# Fitting a minibinder to a glutamyl-tRNA amidotransferase

The binder covers a mostly helical surface of glutamyl-tRNA amidotransferase from the Parcubacteria group. One stretch of this surface mixes methionine and alanine with basic side chains. Another carries a tyrosine and two alanines among charged and polar neighbours.

Target sequence: MLKEKIQADLKNSMKQKEELTLSVLRMLSAAIVNKEKEKRFKSGQSQDIALTDEEIIEVIATEIKKRKEAALAYEQGDRKELSEKEKKEAEILQQYLPEQLSEAEVKKLVKTAIEKVGAKTQKDMGKVMQELMPKVKGKADGSLVSKLVKDLLSQEL

Starting binder, 91 residues: SRKRRRLKRKAARLFSEFADQKERLDEIDDALSPEERRVFEELEESMEEYERKAKKHGGESPLFYRMAKIIFQDIVDLIFVAEEERRLAEQ

This is the structural model for those sequences.
Amino acid sequence: MLKEKIQADLKNSMKQKEELTLSVLRMLSAAIVNKEKEKRFKSGQSQDIALTDEEIIEVIATEIKKRKEAALAYEQGDRKELSEKEKKEAEILQQYLPEQLSEAEVKKLVKTAIEKVGAKTQKDMGKVMQELMPKVKGKADGSLVSKLVKDLLSQEL
Amino acid sequence: SRKRRRLKRKAARLFSEFADQKERLDEIDDALSPEERRVFEELEESMEEYERKAKKHGGESPLFYRMAKIIFQDIVDLIFVAEEERRLAEQ
């Protein structure tokens, strides 16, 4: 489903001569192929293995994170034009992610996860993250999630 | 200083690797889209500028190296895209 949408949008970008979008989607397609090869190698299967939509979302999230980090470095180095290019590429990729959770929504999920696993201290961080991961993967920044879990475990629950 | 010398060696290695990547790209340059070619040219100019500054001023700042490393990774990504496009076309 998601891979097919990406391929359709890639073809449309070529037809409409949307050069930046085309470049980003070619990059994304290559990253997906590379991840499929990695998955095939780890599985020991000789057949081609397609990524699931969740796995493709993880690839997209990684590519977005790279571009946001590059944009910050370029801004710090006074290379604003390169920074803006990275930001625009990240925005294009963002369109393929599910609706992002607000900080308030993430906080509610964190509170629910803490309560569900009976977490009381920072030692329970791993349990909280394991419970929380399926619900926030691709929908929230991992650094924000980790910060909120740490903050709420530090507060008296 | 020891930290400055280590950074200087890392930068020199990165510029050497950049030269290697330029040779690879010359073999597959026609696989880049017009936008990808424009981006590559901008990244190449930026990397060469950083290399010149490193030689002239000892250009060892951590920020300088981090920017050069990011530029290099962007170039490697473009080459990877071009190589994949050529491989698919040869099937």

All structures here are computed, and each verdict on binding comes from assessing those models, not from measurement.

Each variant is built on and compared with the baseline, the best design so far. Target residues are always marked as the target's; all others belong to the binder. Binder positions 36 to 50 lie in helix 2, and 63 to 87 in helix 3.

## 1. How does S46→L/D74→Q fare?

Prediction: The variant binds much more tightly and becomes the baseline. S46 trades a hydrogen bond to target R79 for leucine packing against target L82. D74 hydrogen-bonds to target Y74 but sits near the like charge of target E86, whereas neutral glutamine bonds to both. Relief of repulsion and new nonpolar contact may each contribute.

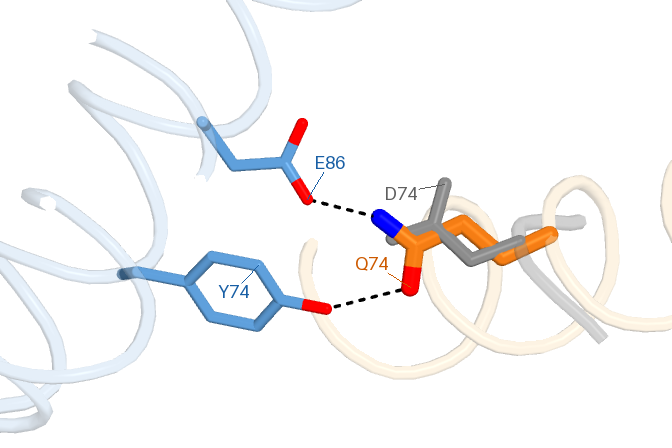
D74→Q beside target Y74 and E86, with the old side chain gray, the new one orange and target residues blue, as in all close-ups. These views use one predicted model apiece and draw its polar contacts as dashes; only those that persist from model to model count as bonds in the text.

## 2. What comes of Y50→L/R66→Y/I71→V/V81→M?

Prediction: This variant ranks lower. Position 50 loses its faint contact with target R79, and position 66 exchanges a hydrogen bond to target Q76 for one to the backbone of target E69. V71 still meets target Y74, while M81 adds target A30 to its contacts. M67 slips off target Y74, so poorer coverage of that ring may be part of the cost.

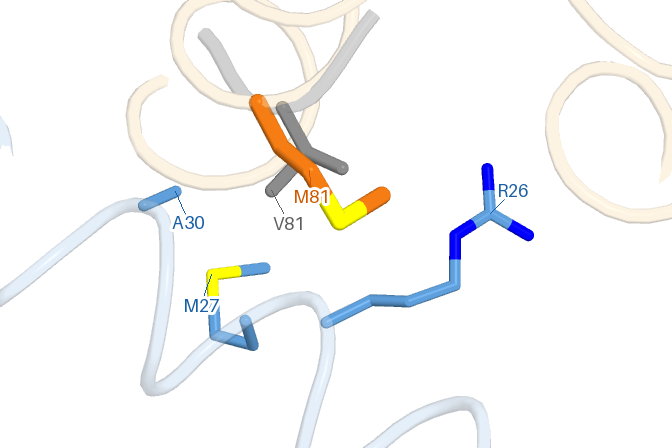
V81→M with target R26, M27 and A30.

## 3. What does Q74→N/V81→Y do?

Prediction: It comes out far behind, with no reliable bound arrangement. Asparagine may be too short to bridge target Y74 and E86 as glutamine does. Tyrosine may also crowd the place where valine rests against target R26 and M27.

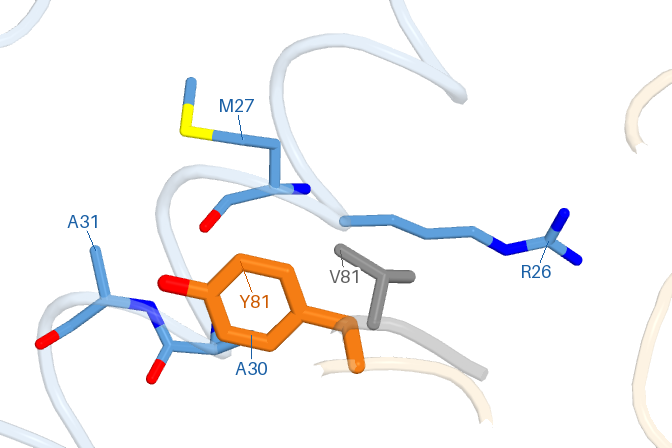
V81→Y, laid onto the earlier design's pose, with target R26, M27, A30 and A31.

## 4. Where does L46→Y/E49→D/L63→F/E84→F rank?

Prediction: It ranks far lower, and its placement is uncertain. Aromatic rings replace the leucines that touch target L82 and Q76. E49, paired with target R79, is shortened, and E84 loses the charge that pairs with target K37. Bulk or disrupted salt bridges could be responsible.

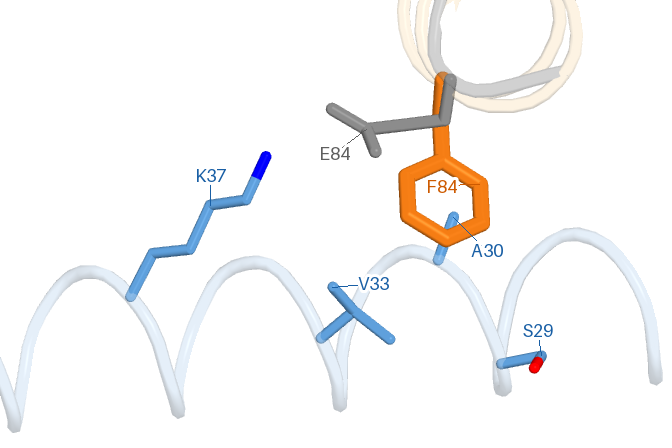
E84→F with target S29, A30, V33 and K37.

## 5. How does Y50→K/Q74→D compare?

Prediction: Binding is much weaker, and the model finds no convincing complex. Lysine puts a positive charge where Y50 grazes target R79, while aspartate restores a negative one near target E86. Both could repel. The starting design docks with D74, however, so that residue alone need not prevent a complex.

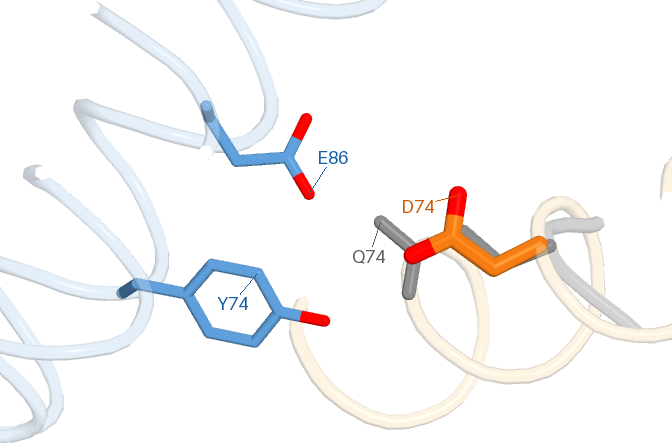
Q74→D, laid onto the earlier design's pose, with target Y74 and E86.

## 6. What follows from L46→M/F80→W?

Prediction: The pair falls behind the baseline. Methionine keeps leucine's contact with target L82. F80 lies against target A30 and N34, but tryptophan meets only the latter, and I71 loses target Y74. The larger ring may disturb how helix 3 sits.

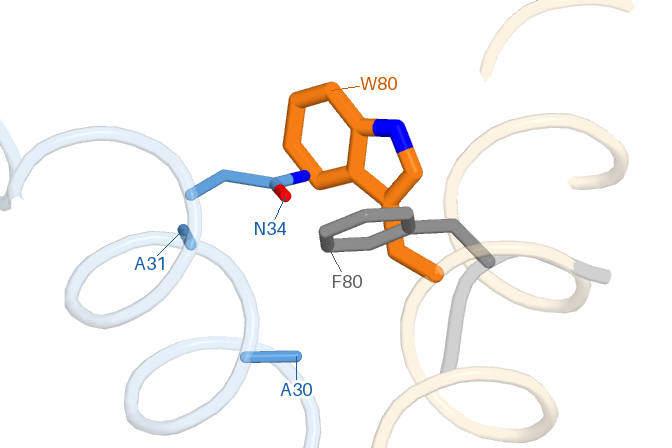
F80→W with target A30, A31 and N34.

## 7. How does D77→H/E85→V perform?

Prediction: Much weaker binding is expected. Histidine removes a negative charge near target E63 and touches target M27, but reduces the salt bridge with target K66 to a hydrogen bond. Valine gives up E85's salt bridge and hardly reaches target R26. E49 also parts from target R79. Together, the lost charge pairs plausibly outweigh the gains.

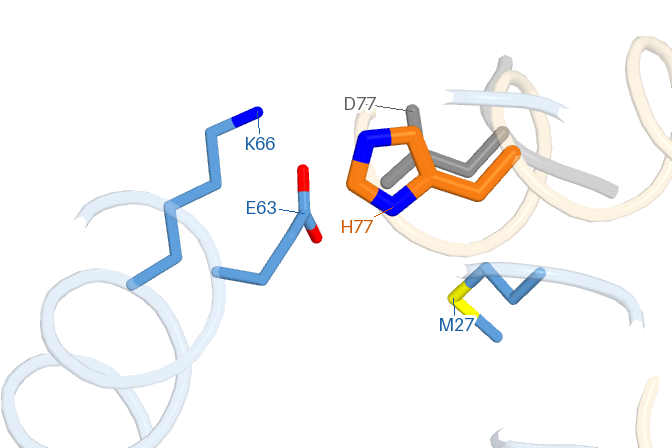
D77→H with target M27, E63 and K66.

## 8. What happens with E49→L/I70→T/I71→L/E85→Q?

Prediction: The variant drops far down the ranking and has no trustworthy pose. It removes the acids that pair with target R79 and R26. It also puts a polar threonine where I70 covers target A70 and Y74, and reshapes I71's contact with that tyrosine. These effects cannot be separated.

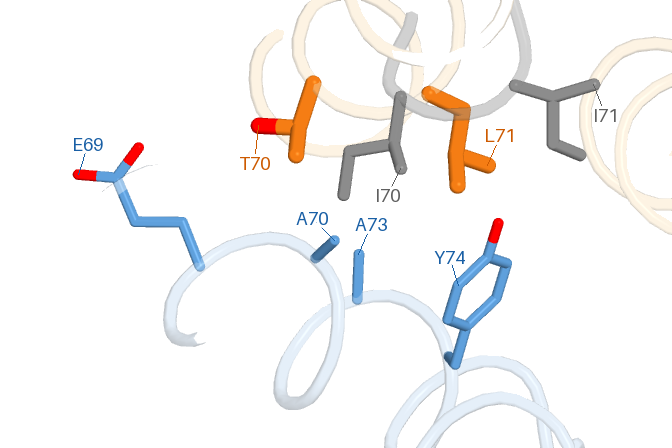
I70→T and I71→L with target E69, A70, A73 and Y74.

## 9. What is the effect of D77→E/E85→P?

Prediction: This design binds more weakly. The longer E77 pairs with target R67 as well as K66, though it remains near target E63. Proline forfeits the salt bridge to target R26, and E84 loses its own to target K37. Proline also lacks a backbone NH and may unsettle the helix.

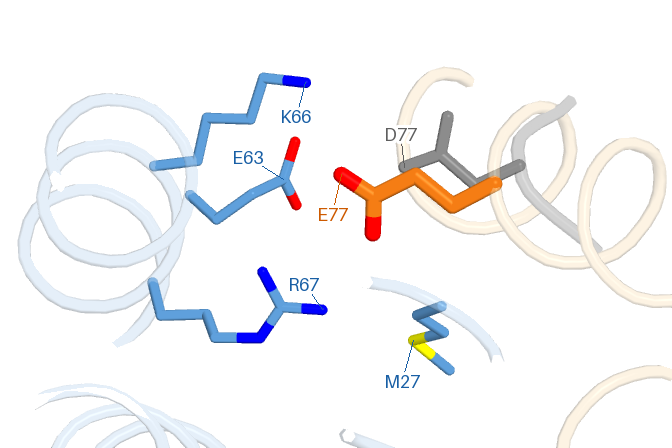
D77→E with target M27, E63, K66 and R67.

## 10. Where does E49→R/Q74→L land?

Prediction: It lands far behind, without a dependable binding geometry. Arginine reverses the charge facing target R79. Leucine's side chain cannot make glutamine's hydrogen bonds to target Y74 and E86. Either mismatch could contribute.

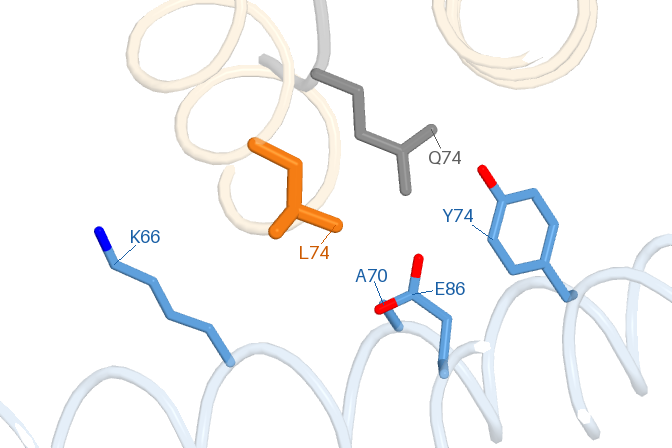
Q74→L with target K66, A70, Y74 and E86.

## 11. What does E49→F/M67→L bring?

Prediction: It ranks much lower. F49 has no persistent target contact to replace the salt bridge with target R79. M67 spans target A73, Y74 and G77, whereas leucine meets target A73 and Q76. I70 also leaves target Y74, again suggesting that coverage of this ring matters.

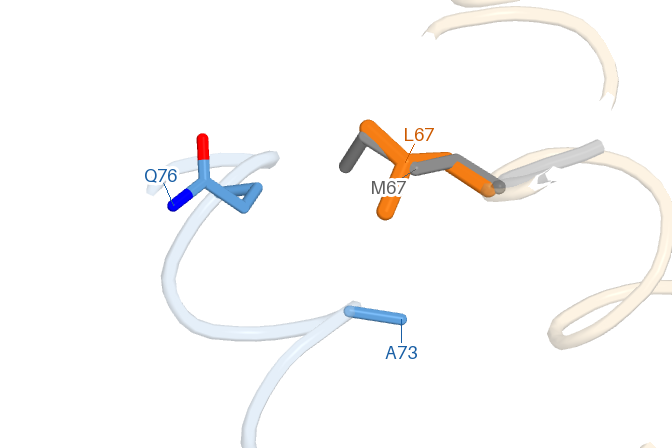
M67→L, with the old binder laid onto the new pose, beside target A73 and Q76.

## 12. How does I70→A/F80→L fare?

Prediction: The variant binds more tightly, and both substitutions enter the baseline. Alanine keeps isoleucine's contacts with target A70 and Y74, while L80 retains target N34 but not A30. L63 gains target A73 and G77, and Q73 reaches target K66. Smaller side chains may let helix 3 settle more snugly. The gain comes despite E49 and D77 losing their salt bridges, so neither pairing appears essential.

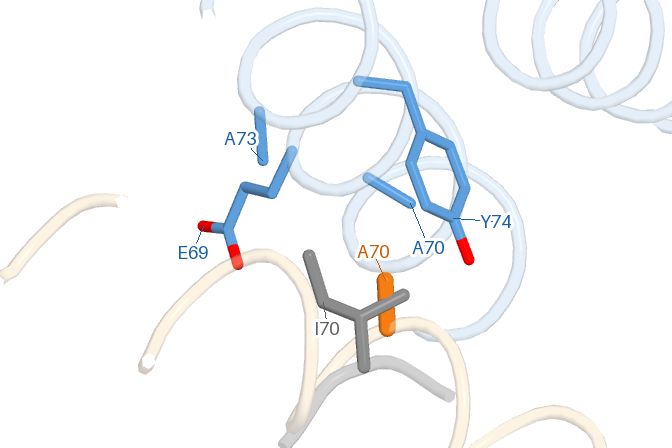
I70→A with target E69, A70, A73 and Y74.

## 13. What comes of M67→F/Q73→N?

Prediction: Here the variant comes out behind. Phenylalanine keeps methionine's partners, target A73, Y74, G77 and R79, and asparagine still touches target K66. D77 regains its salt bridge, but L63 loses target A73 and G77. The rigid ring may displace that neighbouring leucine, though the contacts leave the cause unclear.

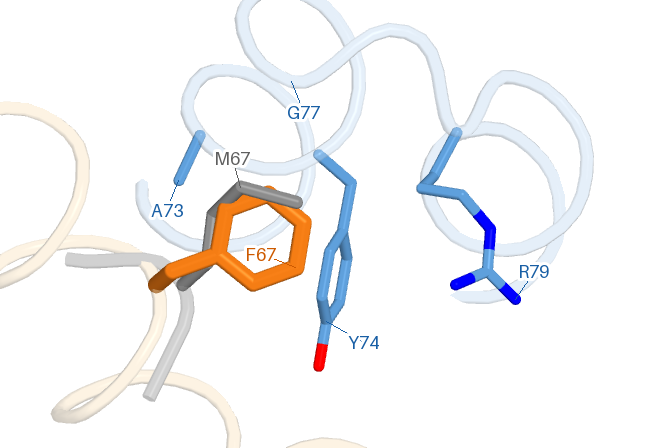
M67→F with target A73, Y74, G77 and R79.

## 14. How does E36→I/I71→T/E85→Q/R87→E compare?

Prediction: The design binds far more weakly. Position 36 loses a marginal contact with target R26, and Q85 loses the salt bridge to that arginine. T71 keeps a backbone hydrogen bond to target Y74 but replaces nonpolar packing with another hydrogen bond. E87 turns repulsion from target K37 into a salt bridge, and E42 and D77 gain salt bridges too. These apparently cannot offset the losses.

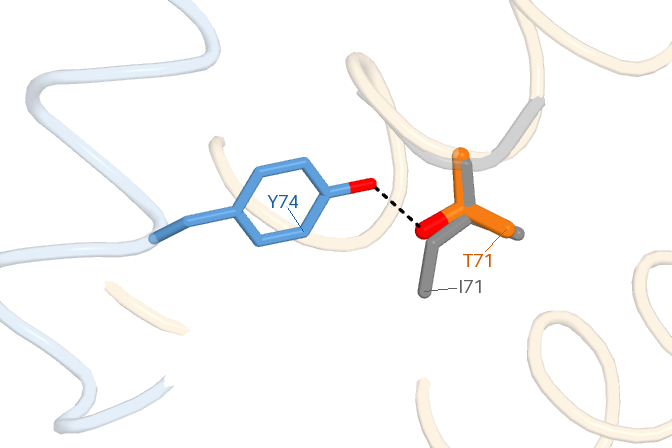
I71→T with target Y74.

## 15. What does R66→E/R87→I do?

Prediction: Its rank is lower. Glutamate loses R66's hydrogen bond to target Q76 and only brushes target A73, which L63 also leaves. Isoleucine removes the like charge near target K37, and E84 pairs with that lysine. The looser hold around target A73 and Q76 may matter more than this relief.

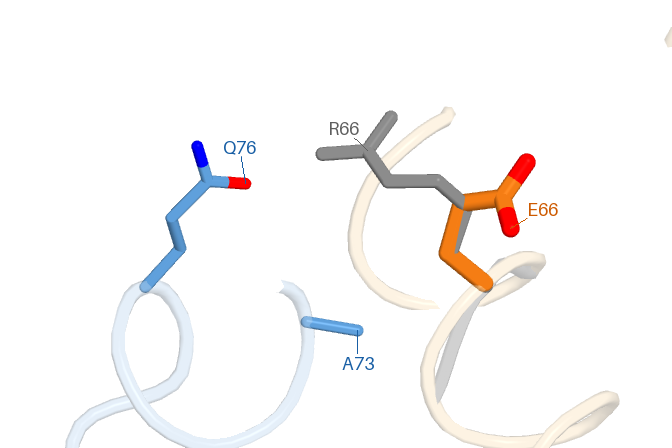
R66→E with target A73 and Q76.

## 16. What follows from M67→I/L80→N/V81→A/E85→D?

Prediction: This variant comes out ahead and becomes the baseline. I67 keeps target A73 and Y74 while releasing G77 and R79. N80 only skims target A30 and N34. A81 preserves packing on target R26 and M27, and D85 preserves the salt bridge to R26. L78 now meets target M27, R66 returns to target A73, and D77 pairs with target K66, although Q74 loses its bond to target Y74. The more compact residues may allow a closer fit, but none can be credited alone.

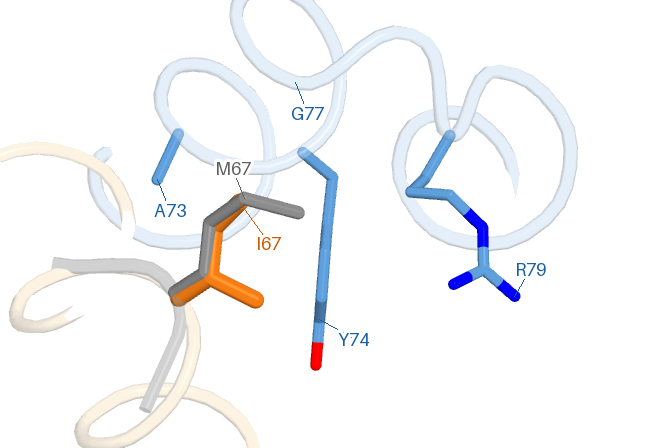
M67→I with target A73, Y74, G77 and R79.

## The best design

Variant 16, which carries forward variants 1 and 12, is the best overall. It is predicted to bind much more tightly than the starting design, with a confidently modelled interface.

Final binder: SRKRRRLKRKAARLFSEFADQKERLDEIDDALSPEERRVFEELEELMEEYERKAKKHGGESPLFYRIAKAIFQQIVDLINAAEEDRRLAEQ

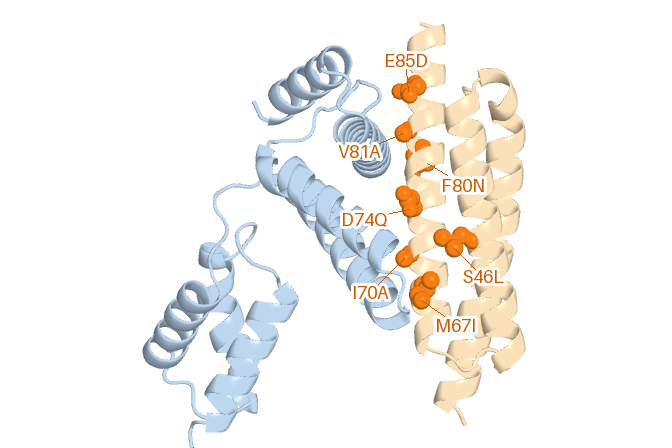
The whole final complex, with the target pale blue, the binder pale orange and side chains that differ from the start as orange spheres.

## What this target wants from a binder

Since every variant changes several residues, these preferences are inferences. The predictions favor an interface carried mainly by helix 3, with nonpolar L63, I67, A70 and I71 covering target A70, A73, Y74 and Q76. R66 adds a hydrogen bond to target Q76. Further along, L78 and a small residue at 81 pack against target M27.

They also favor an acid at 85 facing target R26, since every variant that removes it ranks lower. D77 suits target K66 and R67. Glutamine is preferred at 74, although its hydrogen bonds are not a steady feature of the final model. On helix 2, the best design retains L46, E49 and Y50, with Y50 hydrogen-bonding to target R79.

The predictions argue against added bulk at 63, 67, 80 and 81, threonine at 70 or 71, and positive charge at 49 or 50 near target R79. They also caution against seeking extra salt bridges at the expense of packing on target Y74 or the pairing with target R26.